# Editing a minibinder against a flavodoxin-like domain

This site posed a problem of mixed chemistry. Loops lined with backbone hydrogen-bonding groups lay beside a hydrophobic helix, with lysines and arginines around the edges, so a binder had polar, greasy and charged surfaces to meet at once. The target was a flavodoxin-like domain-containing protein, and the binder had 66 residues, forming an N-terminal loop and two helices.

Target sequence: MKALIIYDSKFGNTEKIARAISEAVTPLGEVKILRASQANPSELASIDFLIVGSPTHGGRPTRATKEFLKKIPANALKNVGVTSFDTRFSAKDKGVGIRILLRIFGYAAGRITNSLEGKGGYLAAEPEGFIVEDSEGPPKKGELERAATWAKGILKSKKSA

Starting binder: IFFSDRVTPEEAEELRREMHARFEAGMAELRREVLAAGGSEAEFERLRAESEKAFRAMLEELERMQ

This is the structural model for those sequences.
């Protein structure tokens, strides 16, 4: 089992989540973790799983994340399990206006996963969001552990296939 | 809920422009959905007003990310 974790992070929140994921799945196989700006399409060769993480910018991934996604050749992710995550602030309001905006803008992780599936990947897990306290951190208490649990669940489901 | 990171002034300007365009496109789609379901212009305008309140808060969130 070979997993690639790609992330973008300017202030370390998304990096902390990505590293928690990497550490959690390292006992299960070969794991490589790279920043989106440092990854090239050759890194996609012979992987079983691809996990891509980004901060949320108005419901979208960062520019560096979008550029990495554009570089993925058509069908390059055939037979690759894909999923994604983002970091986000907690929602405080569930009113109809916020629900409409969530439909319009979405979250970065959903957009990333749609792109990965468009490149041939099969959905290995529902995209996930992790809560941060502030733009410069830290992740909310418990989120690193939740990320670790989420990540192990991804790779354990592959074993049953 | 729509942000999790600081942005440069350049990024904020680009995002603000994109957010306004996406919001108006979303409102146009919402109007079509409401009318197609048998709703009225007045029903759409009420939903738009709620959406505008939320969008104003989203723009304020962006401002704080600079």
């Amino acid at each position: 089992m070979k997993a690639l974790i790609i992330y973008d992070s300017k202030f370390g929140n998304t990096e902390k989540i990505a590293r928690a994921i990497s550490e959690a799945v390292t006992p299960l196989g070969e794991v490589k973790i790279l920043r989106a700006s440092q990854a090239n399409p050759s890194e996609l060769a012979s992987i079983d799983f691809l996990i891509v993480g980004s901060p949320t910018h108005g419901g979208r991934p960062t520019r560096a994340t979008k550029e990495f996604l554009k570089k993925i050749p058509a069908n390059a992710l055939k037979n690759v399990g894909v999923t994604s995550f983002d970091t986000r602030f907690s929602a405080k309001d569930k009113g109809v206006g916020i629900r409409i905006l969530l439909r319009i803008f979405g979250y970065a992780a959903g957009r990333i996963t749609n792109s990965l599936e468009g490149k041939g990947g099969y959905l290995a897990a529902e995209p996930e969001g992790f809560i941060v306290e502030d733009s410069e951190g830290p992740p909310k208490k418990g989120e690193l552990e939740r990320a670790a649990t989420w990540a192990k669940g991804i790779l354990k489901s592959k074993k049953s296939a | 809920i729509f942000f999790s990171d600081r942005v440069t002034p350049e990024e904020a300007e680009e995002l603000r422009r994109e957010m306004h365009a996406r919001f108006e496109a979303g409102m146009a789609e919402l109007r079509r959905e409401v009318l197609a379901a048998g709703g009225s212009e007045a029903e759409f305008e009420r939903l738009r007003a709620e959406s505008e309140k939320a969008f104003r808060a989203m723009l304020e969130e962006l401002e704080r990310m600079q």

Nothing here was made or assayed, and all structures and outcomes were computed. Each step edited the working design, the best binder up to that point, and was compared with it.

## Step 1: Arg6Gln and Leu30Tyr

This pair scored level with the working design and was not kept. In the binder's loop, Gln6 stayed against target Phe11 but traded arginine's salt bridge to Glu136 for a backbone hydrogen bond to Ser135. On the first helix, Tyr30 kept leucine's contact with target Ile100 and also reached Arg103.

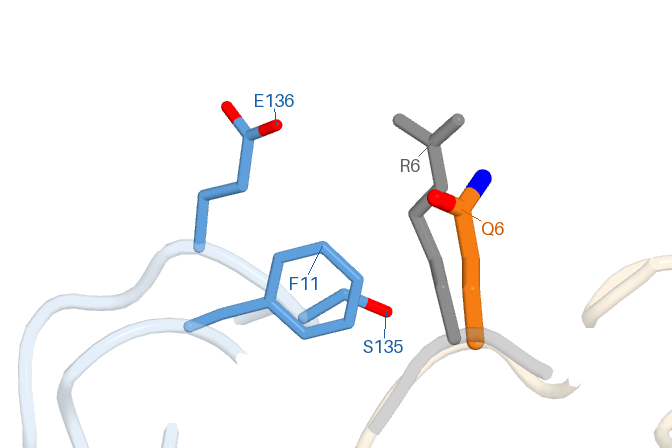
Arg6Gln near target Phe11, Ser135 and Glu136, with the old side chain gray, the new one orange and target residues blue. Dashes in these pictures mark polar contacts in a single prediction; the text follows the consensus of the predictions, so the two can differ.

## Step 2: Ser4Thr and Glu61Met

Computed binding went down with these edits. Thr4 retained serine's hydrogen bonds to target Thr56 and Thr87 and added packing against Phe89 and Val132. Met61, on the second helix, settled against target Phe89, which glutamate had only grazed. However, binder Phe2 and Phe3 lost backbone bonds to target Gly59 and Phe89, suggesting that the new packing displaced the loop.

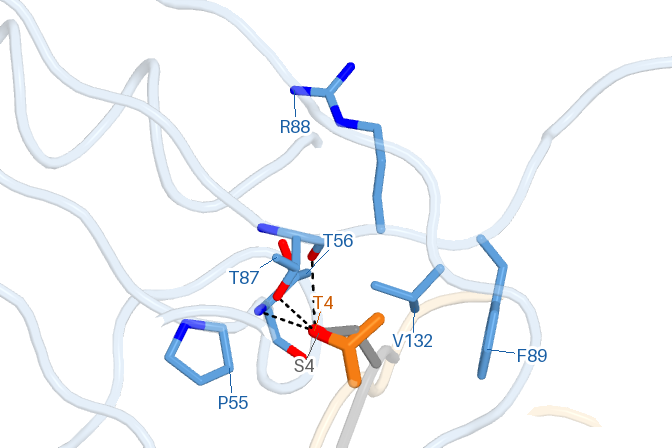
Ser4Thr among target Thr56, Thr87, Phe89 and Val132.

## Step 3: Arg22Lys and Glu33Arg

These first-helix edits left computed binding about unchanged and were dropped. Lys22 still touched target Phe105 and added Ile104, but exchanged one positive neighbor, Arg60, for another, Arg111. Arg33 put a like charge where glutamate had paired with target Arg103. A new salt bridge from binder Glu18 to target Arg60 may have compensated.

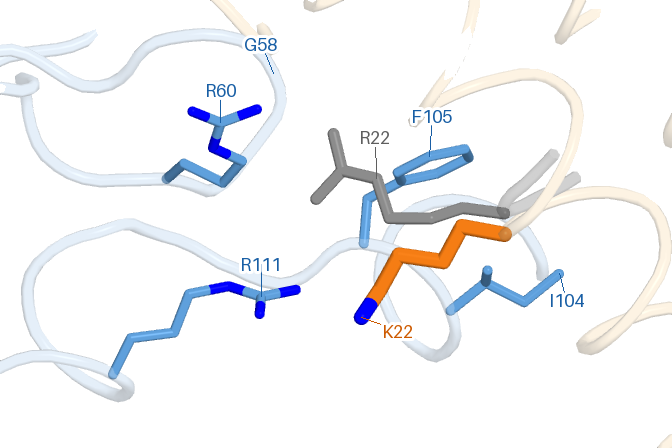
Arg22Lys with target Arg60, Ile104, Phe105 and Arg111.

## Step 4: Phe23Tyr and Glu29Arg

The variant scored above the working design and replaced it. Both edits lay on the first helix. Tyr23 rested on target Leu101 just as phenylalanine had, and position 29 had no lasting target contact before or after. The contacts did not explain the gain, and neither edit could be credited alone.

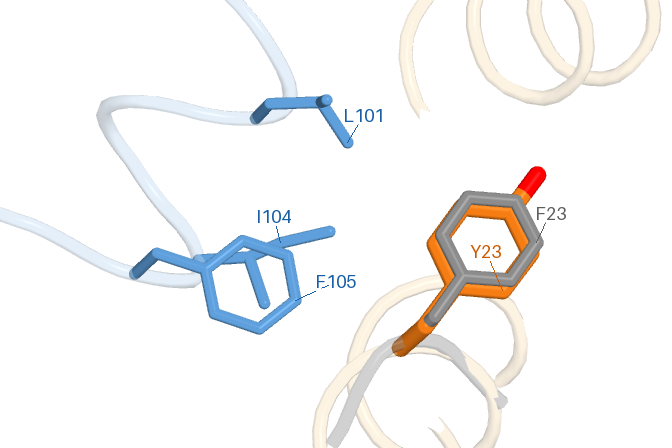
Phe23Tyr beside target Leu101, Ile104 and Phe105.

## Step 5: Ser4Gln and Leu15Lys

Together these scored below the working design. Gln4 touched target Pro55 and still bonded to Thr87, but lost serine's bonds to the Thr56 and Thr87 backbone, perhaps because it was too long. On the first helix, Lys15 gave up leucine's packing on target His57 and brought a positive charge near Lys66. Either edit could have been responsible.

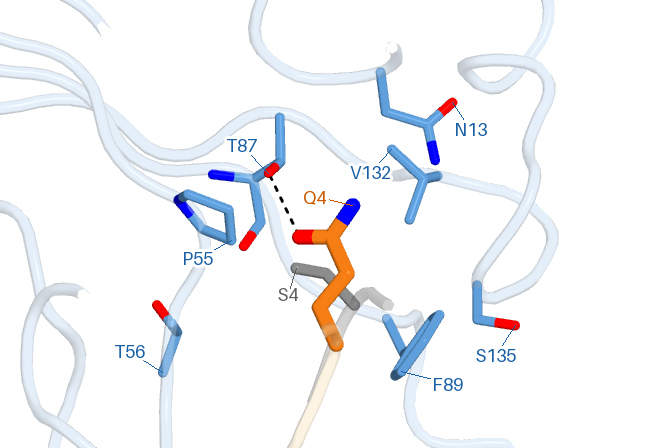
Ser4Gln near target Pro55, Thr56 and Thr87.

## Step 6: Phe2Asp

With this edit, computed binding went down. The phenylalanine had lain against target Leu101, Leu102 and Phe105, whereas aspartate kept only the backbone bond to Gly58. Binder Phe3 also came away from target Phe89. A small charged group was probably a poor substitute for a ring on this hydrophobic patch.

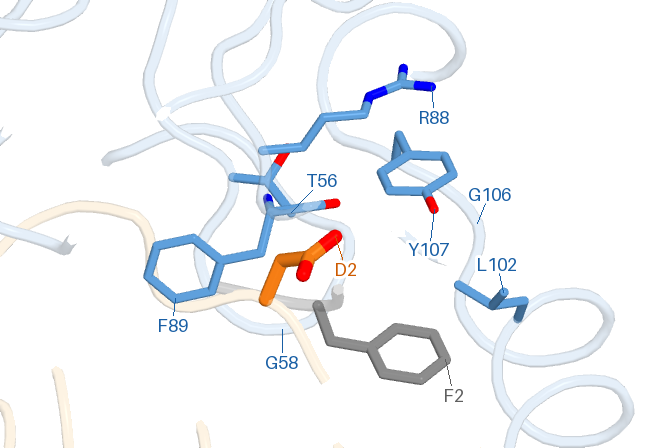
Phe2Asp with target Gly58, Phe89 and Leu102.

## Step 7: Arg17Glu

This charge reversal scored about the same as the working design and was left out. Neither side chain made a persistent target contact from this first-helix position.

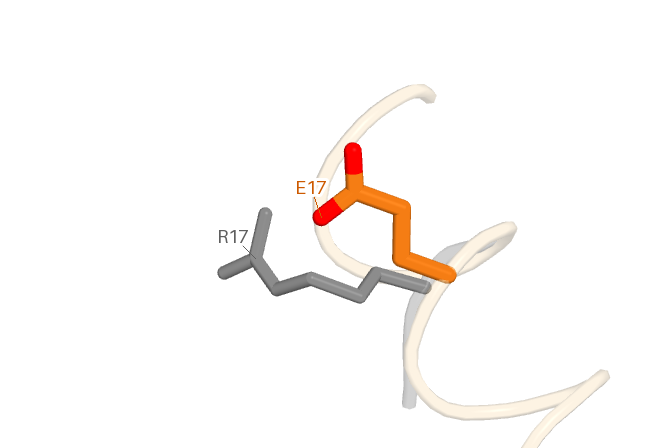
Arg17Glu, with no target residue close enough to draw.

## Step 8: Phe3Asn

Asparagine here scored below the working design. It kept the backbone bond and packing with target Phe89, but replaced the ring's packing on His57 and Gly58 with a hydrogen bond to the Gly58 backbone. That bond apparently did not repay the lost surface.

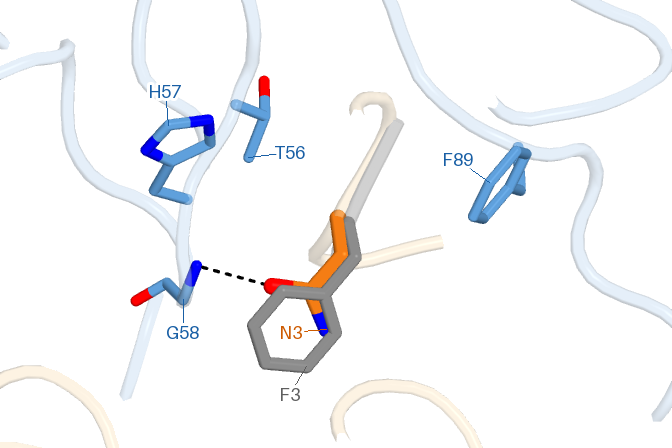
Phe3Asn beside target His57, Gly58 and Phe89.

## Step 9: Arg6Met and Glu14Arg

Computed binding went down for this pair. Met6 kept arginine's contact with target Phe11 and packed against Ser135 in place of a backbone bond. On the first helix, Glu14 had formed a salt bridge with target Arg63, while Arg14 faced the like charges of Arg63 and Lys66. Repulsion was a plausible cause, though neither edit was tried alone.

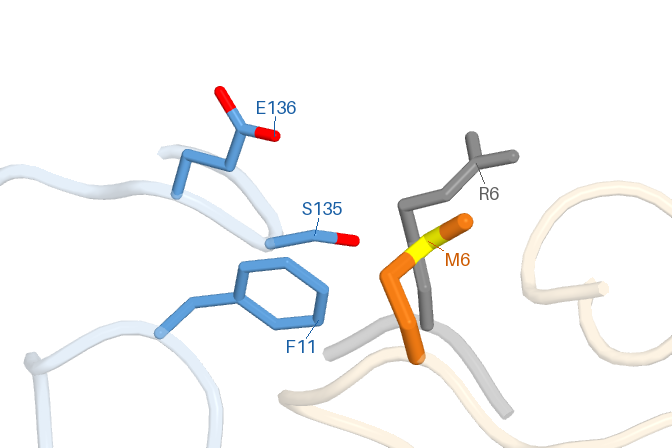
Arg6Met near target Phe11, Ser135 and Glu136.

## Step 10: Leu15Lys and Glu50Lys

The two lysines scored far below the working design. Lys15 preserved the contact with target His57 this time but again sat near Lys66. On the second helix, Lys50 touched target Val96 as glutamate had. Added positive charge may have clashed with this basic surface, and binder Phe3 and Asp5 also lost packing on target Phe89 and Phe11, respectively.

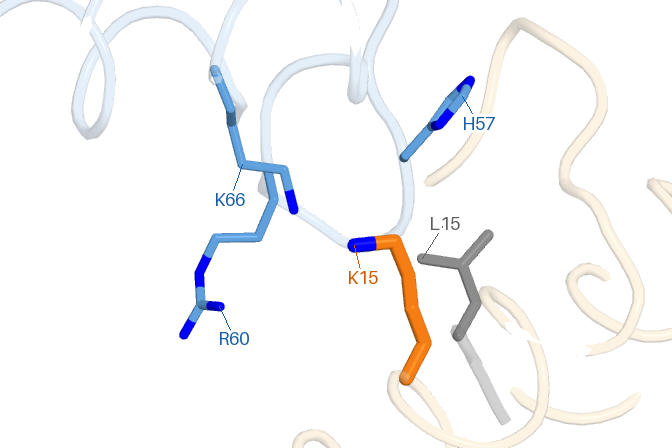
Leu15Lys with target His57, Arg60 and Lys66.

## Step 11: Glu14Gln

Computed binding held roughly steady, and the edit was not adopted. Glutamine lost the salt bridge to target Arg63 and found no other regular partner, so that bridge seemed dispensable.

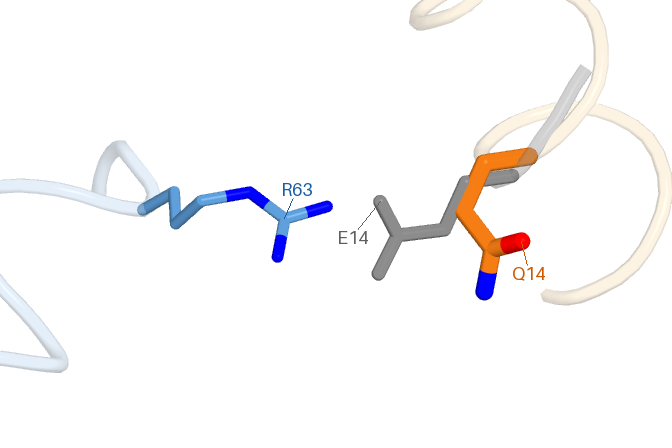
Glu14Gln near target Arg63.

## Step 12: Phe3Leu and Glu14Gln

This combination scored below the working design. Gln14 again lacked the bridge to target Arg63, but it had been neutral alone, which pointed to Leu3. Leucine held on to target His57 and Phe89 yet no longer covered Gly58, which binder Met58 also left. As asparagine had likewise lost that packing, the site seemed to need the broad aromatic ring.

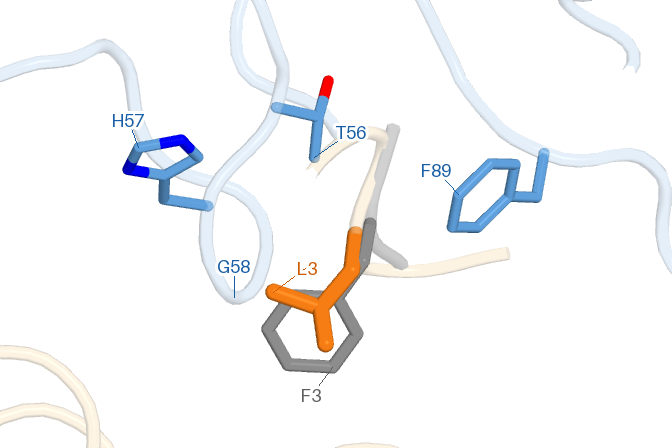
Phe3Leu among target His57, Gly58 and Phe89.

## Step 13: Ala21Pro

Computed binding went up, and the proline joined the working design. Neither residue at this first-helix position had a steady target contact. Elsewhere, binder Ser4 gained packing on target Phe89, and binder Asp5 gained packing on Lys10 and a bond to the Phe11 backbone, while binder Ile1 and Phe2 lost some contacts. Proline tends to bend helices and may have repositioned the loop indirectly.

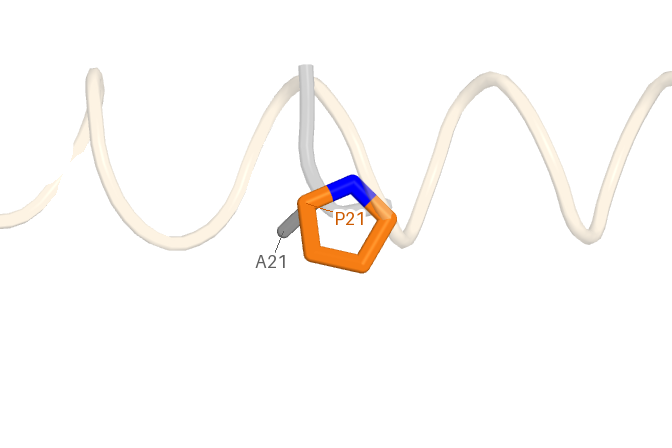
Ala21Pro, with no target residue within drawing range.

## Step 14: Glu14Met and Leu30Val

These edits scored far below the working design. Met14 merely leaned on target Arg63, where glutamate had by now bridged both Arg63 and Lys66. The shorter Val30 hardly reached target Ile100, and binder Asp5 lost its hold on target Lys10. Gln14 and Tyr30 had been tolerated in earlier designs, so lost packing at position 30 was a reasonable suspect, though not isolated.

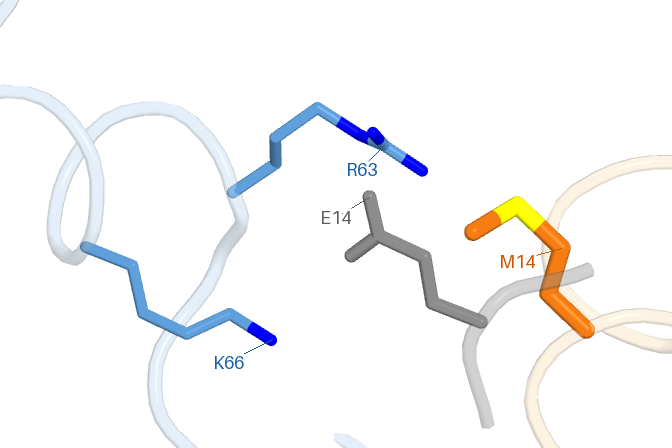
Glu14Met near target Arg63 and Lys66.

## Step 15: Asp5Glu

Computed binding went down sharply. Glutamate kept aspartate's bonds to the target Lys10 and Phe11 backbone and added bonds to Ser9, Thr14 and His57. It no longer packed on Lys10 or Phe11, however, and binder Ser4 and Arg6 came off target Phe89 and Lys10, respectively. The longer side chain may have pushed the loop out of place despite the extra bonds.

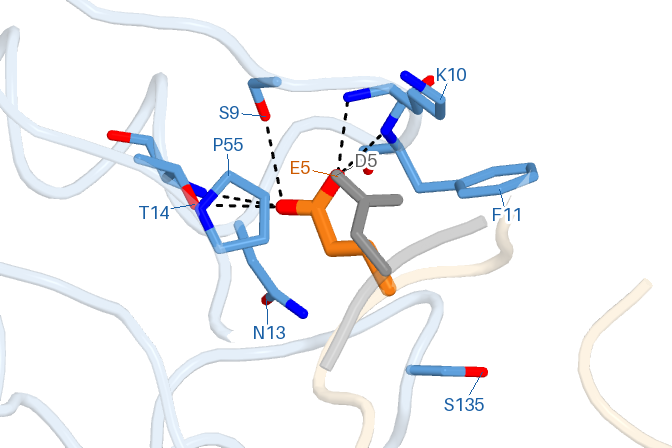
Asp5Glu among target Ser9, Lys10, Phe11 and Thr14.

## Step 16: Asp5Glu and Ala54Ser

This pair scored below the working design. Glu5 again bonded to target Ser9 and Thr14 while losing packing on Lys10 and Phe11. On the second helix, Ser54 kept alanine's contacts with target Gly97, Ile98 and Leu101 and added a bond to the Ile98 backbone. The drop was smaller than for Asp5Glu alone, so serine may have offset part of it.

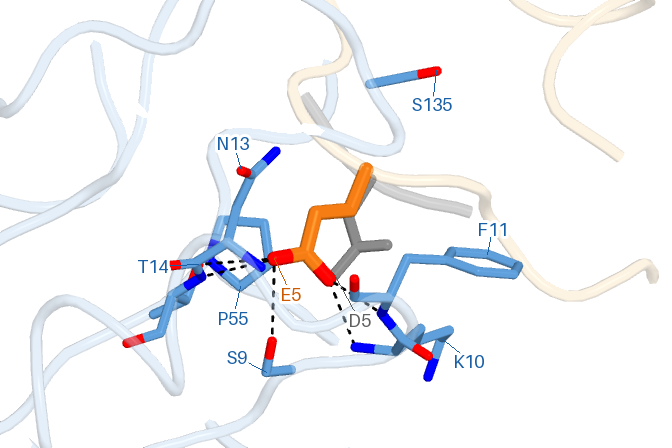
Asp5Glu with target Ser9, Asn13, Thr14 and Pro55.

## The final design

The best design carried Ala21Pro, Phe23Tyr and Glu29Arg. It scored far above the starting binder, and its interface was predicted with confidence.

Final binder: IFFSDRVTPEEAEELRREMHPRYEAGMARLRREVLAAGGSEAEFERLRAESEKAFRAMLEELERMQ

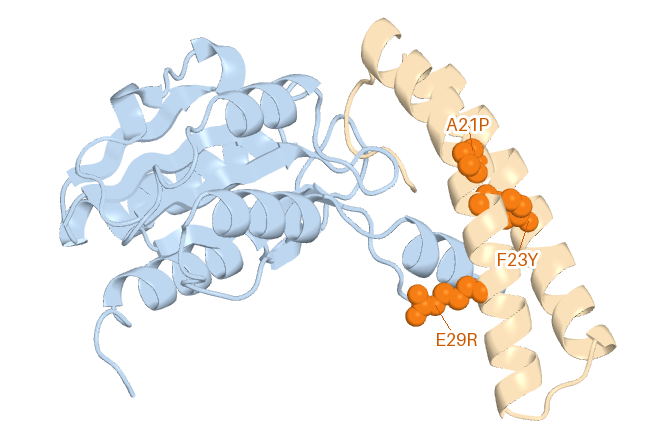
The final complex, with the target pale blue, the binder pale orange and side chains that differ from the start as orange spheres.

## What the target wanted

The predictions favored an intact N-terminal loop on the binder. That meant phenylalanine at position 2 against target Leu101 and Leu102, and at position 3 over His57 and Gly58. It also meant short polar side chains, with Ser4 bonding to target Thr56 and Thr87 and Asp5 to the Lys10 and Phe11 backbone.

On the helices, binder Met19, Tyr23, Leu30, Leu47, Ala54, Phe55 and Met58 covered the target's hydrophobic stretch from Gly97 to Phe105. The predictions also favored Pro21 and the Tyr23 and Arg29 pair, although no new direct contact accounted for either gain.

The edits to avoid, on these predictions, were smaller residues at binder positions 2 and 3 and glutamate at 5. Larger residues at 4, valine at 30 and positive charge at 14, 15 or 50 were also suspect, though tried only alongside other edits. Extra hydrogen bonds did not reliably raise computed binding when they cost the loop its packing.